The target is a 149-residue sequence from a Pseudomonadota histidine kinase, possibly a single domain of that protein. The site lies mainly along its long C-terminal helix, where hydrophobic side chains run between charged ones, and extends onto a neighbouring helix.

Target sequence: MSAGEYCNREVVVAEPGTPVLEAAKLMRQHHVGTLVIVDSPANGAKPVGIITDRDIVIEVVAAEAEVGSLTASDIMSREIKTVQEETKLMDAIATMRAKGVRRLPVTDAKGRLVGILSVDDVLELVAEQLEDLVKLISREQRREQKLHD

Starting minibinder: HHHDYEDIIEELLDMIADLYYENGGRNADQLRRAYRRMSPRDRRYLNRFIERSGDPDFLRLLDVFQR

Every structure and binding outcome here is computed; none has been measured. Each design changes the incumbent, the best binder so far. The binder has 67 residues, so higher numbers always belong to the target.

## Design 1

What do Y5R, L12I, L19F and N23T do to the starting binder?

Prediction: The design scores far below it, with no reliable pose. All four positions in the binder's first helix originally touch the target, Leu19 meeting Ile93 and Leu123, so any of them could be responsible.

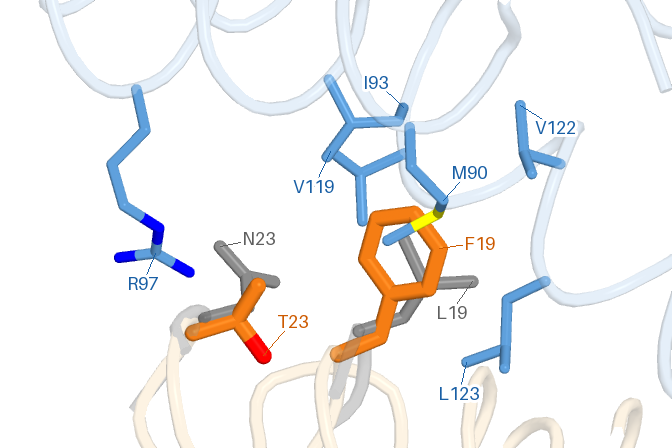
L19F and N23T near target Ile93, Val119 and Leu123, with the variant overlaid on the earlier pose (old side chains gray, new orange, target blue). The close-ups each come from a single predicted structure, whose polar contacts are dashed; only those that persist from model to model count as bonds in the text.

## Design 2

How do E22L and R41I fare?

Prediction: They score about level with the incumbent. Binder Leu22 still touches target Arg97 but forfeits the salt bridge. Ile41 loses a hydrogen bond to Ser138 but removes a positive charge near Arg139 and Arg142. These effects may cancel.

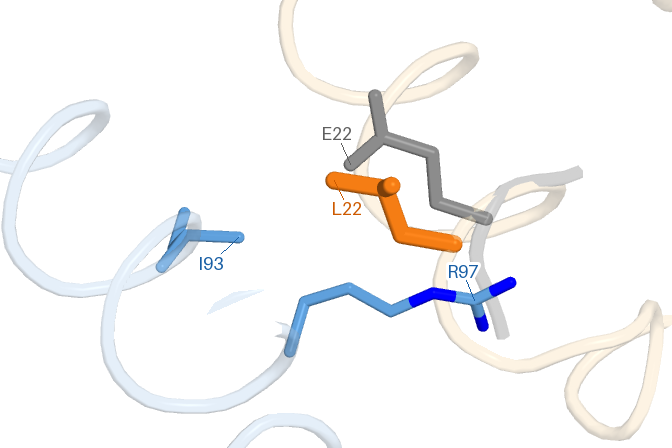
E22L beside target Ile93 and Arg97.

## Design 3

What follows from M15V, I16L, E22M and D42E?

Prediction: Predicted affinity is higher, and all four changes enter the new incumbent. Binder Val15 keeps Val126 and trades target Met1 and Met90 for Arg97, while Leu16 trades Leu130 for Ala127. Met22 gives up the salt bridge and lies against Met96, Arg97 and Gly100. Glu42, longer than aspartate, forms a salt bridge with Lys135. Packing or charge pairing could explain the gain, but no change is tested alone.

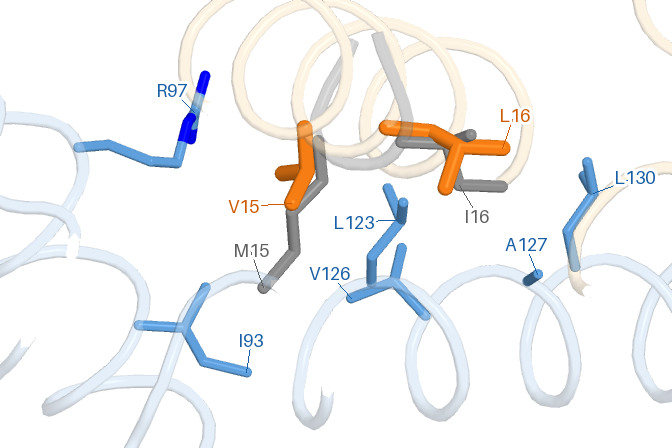
I16L and M15V near target Arg97, Val126 and Ala127, with the old binder overlaid on the new pose.

## Design 4

What about L12P, M22F, L31F and Y45H?

Prediction: This design underperforms badly in silico. Binder Leu12 touches target Val126, Gln129 and Leu130, whereas proline keeps only Leu130 and may distort the helix. Phe22 and His45 also change partners, so the cause is uncertain.

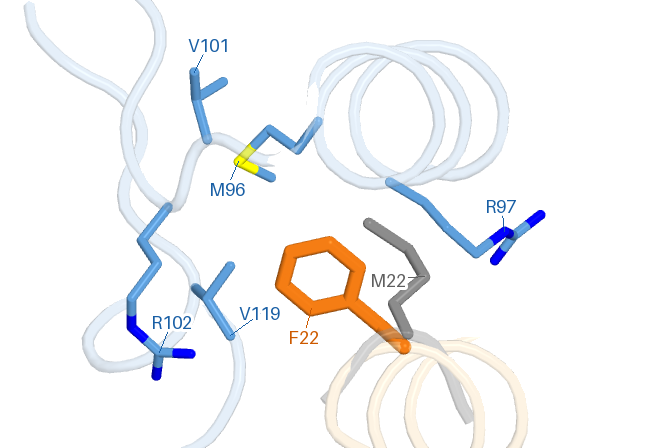
M22F near target Met96, Arg97 and Val119, with the old binder overlaid on the new pose.

## Design 5

Where do H1A, V15I, N27W and Q30H lead?

Prediction: The binder is predicted to bind worse. Its Trp27 and His30 both settle against target Leu123, giving up a hydrogen bond to Asp120 and contact with Glu124, respectively. Ile15 trades Arg97 for target Met1 and Met90. The lost polar contacts may contribute.

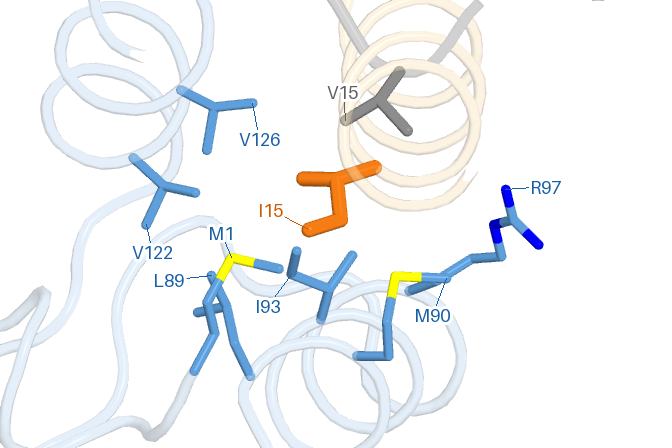
V15I among target Met1, Met90, Arg97 and Val126.

## Design 6

What is the effect of Y21D and Q30R?

Prediction: Modelled affinity is essentially unchanged, and the incumbent stays. Binder position 21 makes no lasting contact either way. Gln30 only touches target Glu124, while arginine forms salt bridges with Asp121 and Glu124. These bring no evident benefit, perhaps because water competes for the charges.

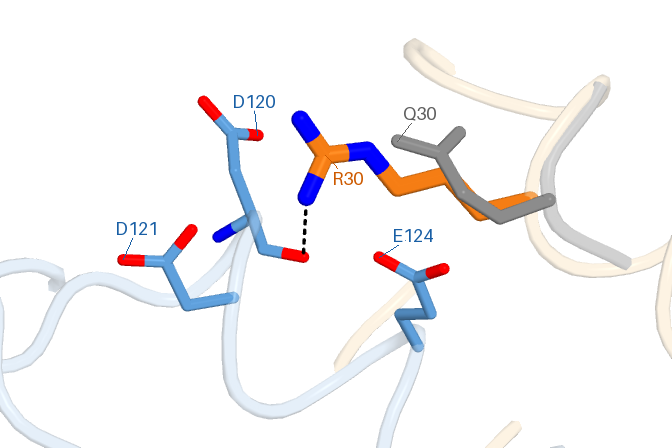
Q30R beside target Asp120, Asp121 and Glu124.

## Design 7

What happens when V15I is paired with R37N?

Prediction: The pair outperforms the incumbent in silico and is carried forward. Binder Ile15 keeps valine's partners, Arg97 and Val126, and may fill that space better. Asn37 still touches Glu131 without the salt bridge, while binder Arg33 gains one with Glu124. V15I also appears in the lower-scoring Design 5, so it cannot simply take the credit.

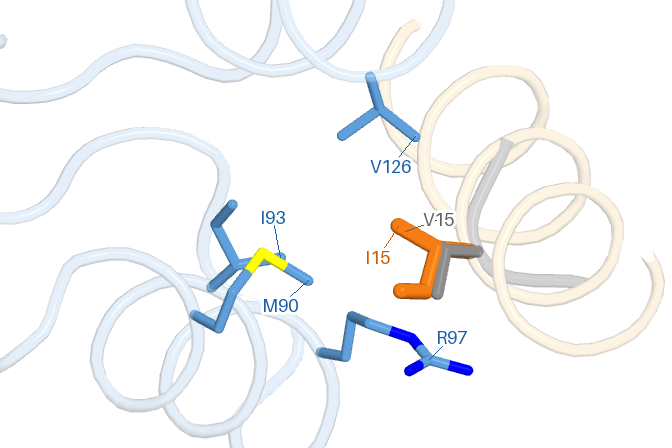
V15I near target Ile93, Arg97 and Val126.

## Design 8

How does the binder respond to Y5Q and I8F?

Prediction: It scores about the same, and neither change is kept. Binder Gln5 loses tyrosine's contacts with Leu133 and Leu136 but hydrogen-bonds to Glu140, possibly compensating. Phe8 rests on Leu133 as isoleucine does.

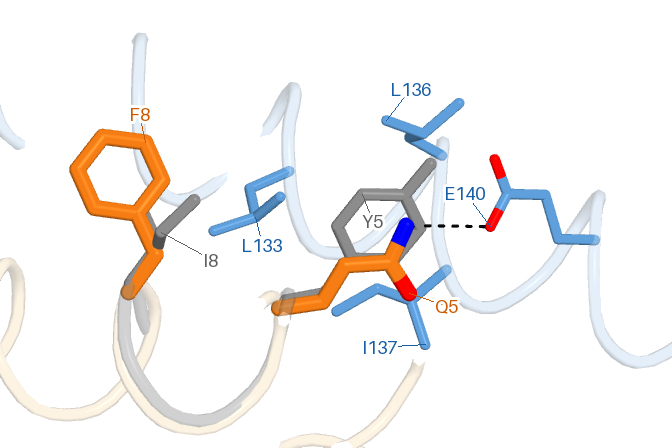
Y5Q and I8F beside target Leu133, Ile137 and Glu140.

## Design 9

What comes of L13Y, L19M, N27M and R41E?

Prediction: Predicted affinity is much lower. In the incumbent, Leu19 sits against target Val119, Val122 and Leu123, and Asn27 hydrogen-bonds to Asp120. The variant cannot be placed with confidence, so its contacts offer no explanation.

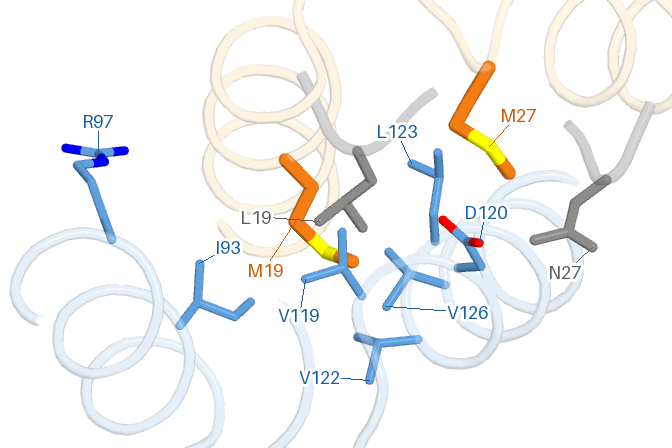
L19M and N27M near target Val119, Asp120 and Leu123.

## Design 10

How do I15Y, L16F, Y45M and F65A compare?

Prediction: They score far below the incumbent. Binder Tyr15 leaves Arg97 and Val126 for Met90 and Ile93, and Phe16 trades Leu130 for Leu123. Two adjacent rings may fit poorly here, though removing Phe65 could also weaken the binder's fold.

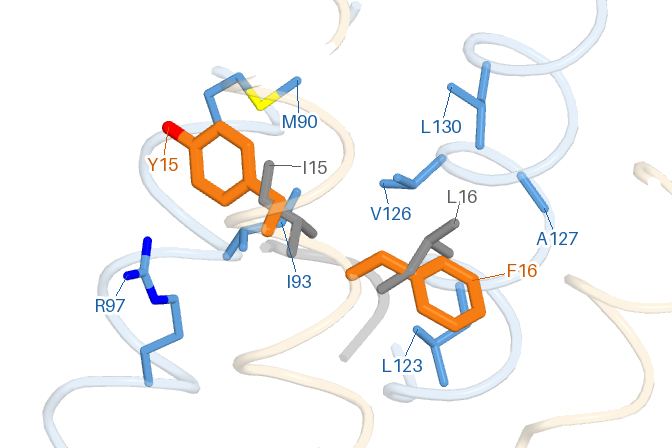
I15Y and L16F among target Met90, Ile93, Val126 and Leu130.

## Design 11

What do L13G and S39E bring?

Prediction: The design is predicted to bind far worse. Binder Leu13 only grazes Leu130, glycine makes no lasting contact, and position 39 just brushes Lys135 either way. Glycine may instead destabilize the first helix, where Ile15 loses Arg97 and Leu16 loses Leu130.

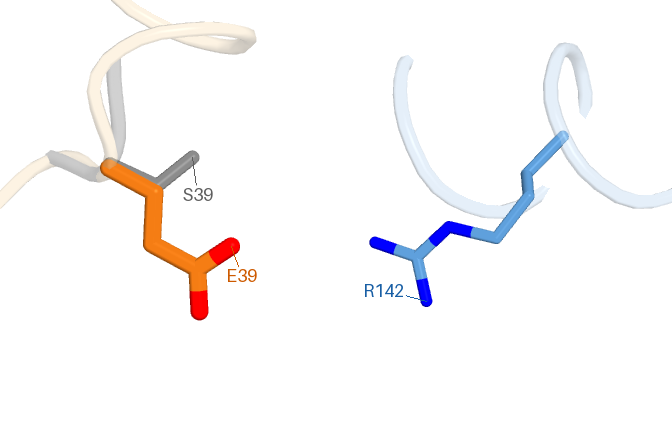
S39E with target Arg142, the old binder overlaid on the new pose.

## Design 12

What results from I15E, L16I, R26N and E42A?

Prediction: Computed affinity is far lower, and no dependable pose emerges. Plausible costs are a charge at binder position 15, previously against hydrophobic Val126, and removal of Glu42's salt bridge to Lys135.

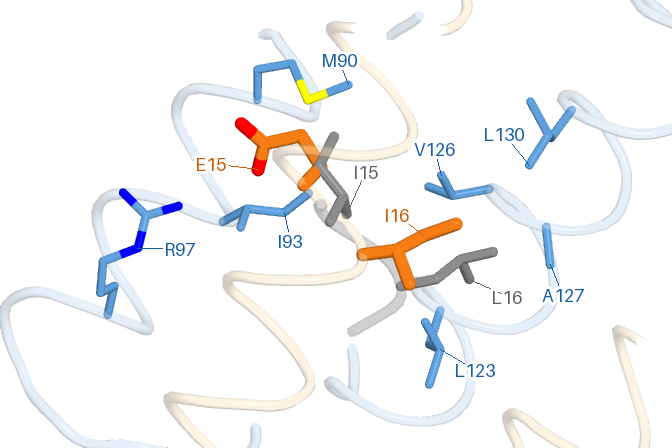
L16I and I15E near target Arg97, Val126 and Leu130.

## Design 13

And I8F together with L19P?

Prediction: The pair scores far below the incumbent. Binder Phe8 keeps Leu133, but Pro19 loses all of leucine's contacts with Val119, Val122 and Leu123. Since Design 8 tolerates I8F, the helix-breaking proline is the likelier cause.

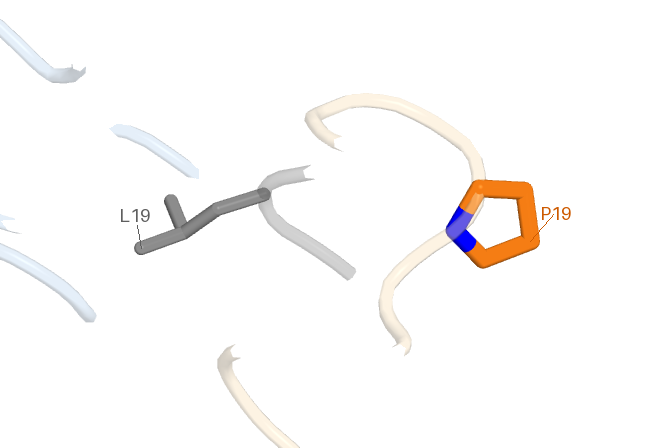
L19P, with the old binder overlaid on the new pose.

## Design 14

How do L13W and L46I perform?

Prediction: They underperform heavily in silico. Binder Leu46 nestles against Leu130 and Val134, which isoleucine hardly reaches. Trp13 makes fuller contact with Leu130 than leucine does, but its bulk may crowd the binder's helices. Either could matter.

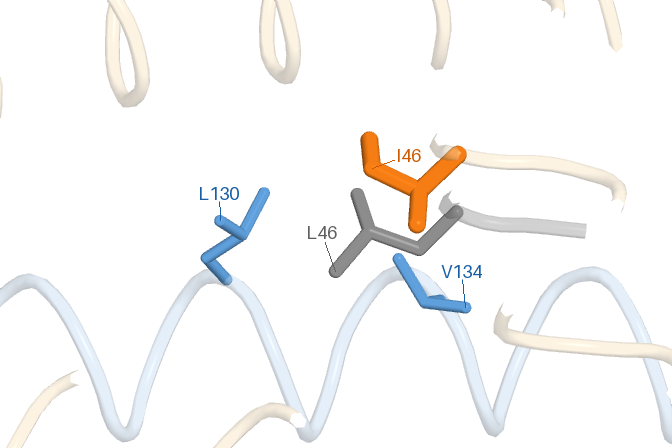
L46I beside target Leu130 and Val134.

## Design 15

What happens with I15F and E42H?

Prediction: Expected affinity is much lower. Binder Phe15 reaches additional partners, including Leu89, Met90 and Ile93, yet its neighbour Leu16 loses Ala127 and Leu130, suggesting a displaced helix. His42 also lacks glutamate's salt bridge to Lys135.

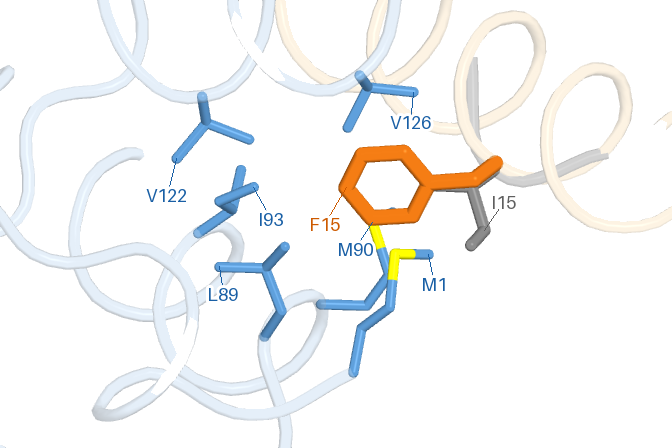
I15F among target Leu89, Met90 and Ile93, with the old binder overlaid on the new pose.

## Design 16

Where do L31I and Y45F leave the binder?

Prediction: It scores below the incumbent. Its Ile31 meets Leu123 more fully than leucine does, and Phe45 keeps Ile137, so local contacts do not explain the drop. Elsewhere, binder Ile9 and Leu16 lose Leu130, and Leu12 loses Val126.

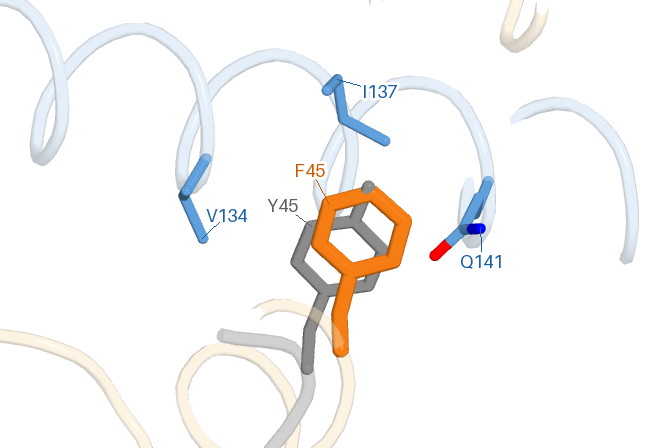
Y45F near target Val134, Ile137 and Gln141.

## Design 17

What is the outcome of L12A, L19V, M38I and Y45V?

Prediction: Binding is predicted to be far worse. Binder Ala12 loses Val126 and Gln129, Val19 loses Val122, and Ile38 trades Val134 for Lys135. Although Val45 gains partners, the shorter side chains in the first helix probably leave gaps.

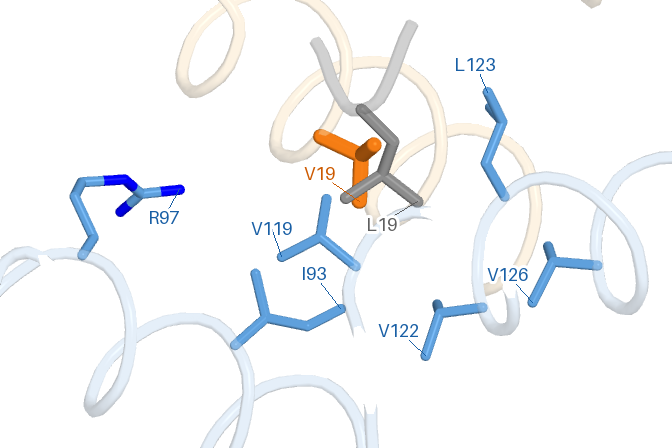
L19V beside target Val119, Val122 and Leu123.

## Design 18

What do D14N, E42M, Y45F and F65K produce?

Prediction: The design greatly underperforms in silico, with no trustworthy pose. Binder Met42 cannot replace glutamate's salt bridge to Lys135, and Lys65 puts a charge where phenylalanine grazes Leu130. Neither possible cause is isolated.

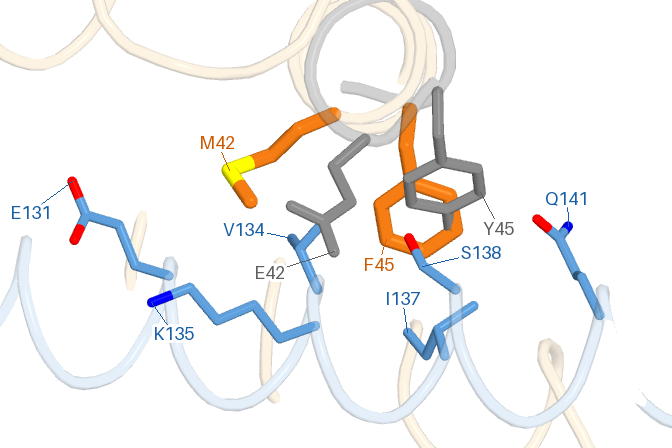
E42M and Y45F near target Val134, Lys135 and Ile137.

## What the predictions favor

Design 7 is the overall best and scores far above the start, carrying M15I, I16L, E22M, R37N and D42E.

Final sequence: HHHDYEDIIEELLDILADLYYMNGGRNADQLRRAYRNMSPRERRYLNRFIERSGDPDFLRLLDVFQR

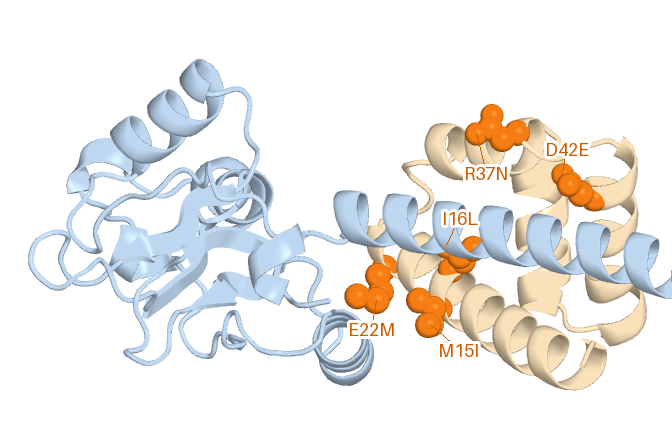
The final complex, with the target pale blue, the binder pale orange and side chains that differ from the start as orange spheres.

The predictions favor a continuous hydrophobic face on the binder's first helix. Ile9, Leu12, Ile15, Leu16 and Leu19 cover the target from Val119 to Ile137, and medium-sized aliphatic side chains appear to suit this stretch. Binder Met38, Tyr45 and Leu46 extend the packing over Leu130, Val134 and Ile137, while flexible Met22 reaches the target loop at Gly100.

Around that face, the favored design has polar partners for the target's charges: Asn23 and Asn27 for Asp120, Asp18 for Arg97, Arg33 for Glu124, and Glu42 for Lys135. Extra salt bridges do not automatically raise predicted affinity, and binder positions 5, 8, 21, 30 and 41 show some tolerance.

Because changes come in groups, the cautions are inferences. The predictions favor keeping proline and glycine out of the first helix, avoiding rings at 15 and 16 or a negative charge at 15, and leaving the leucines at 12, 19 and 46 intact.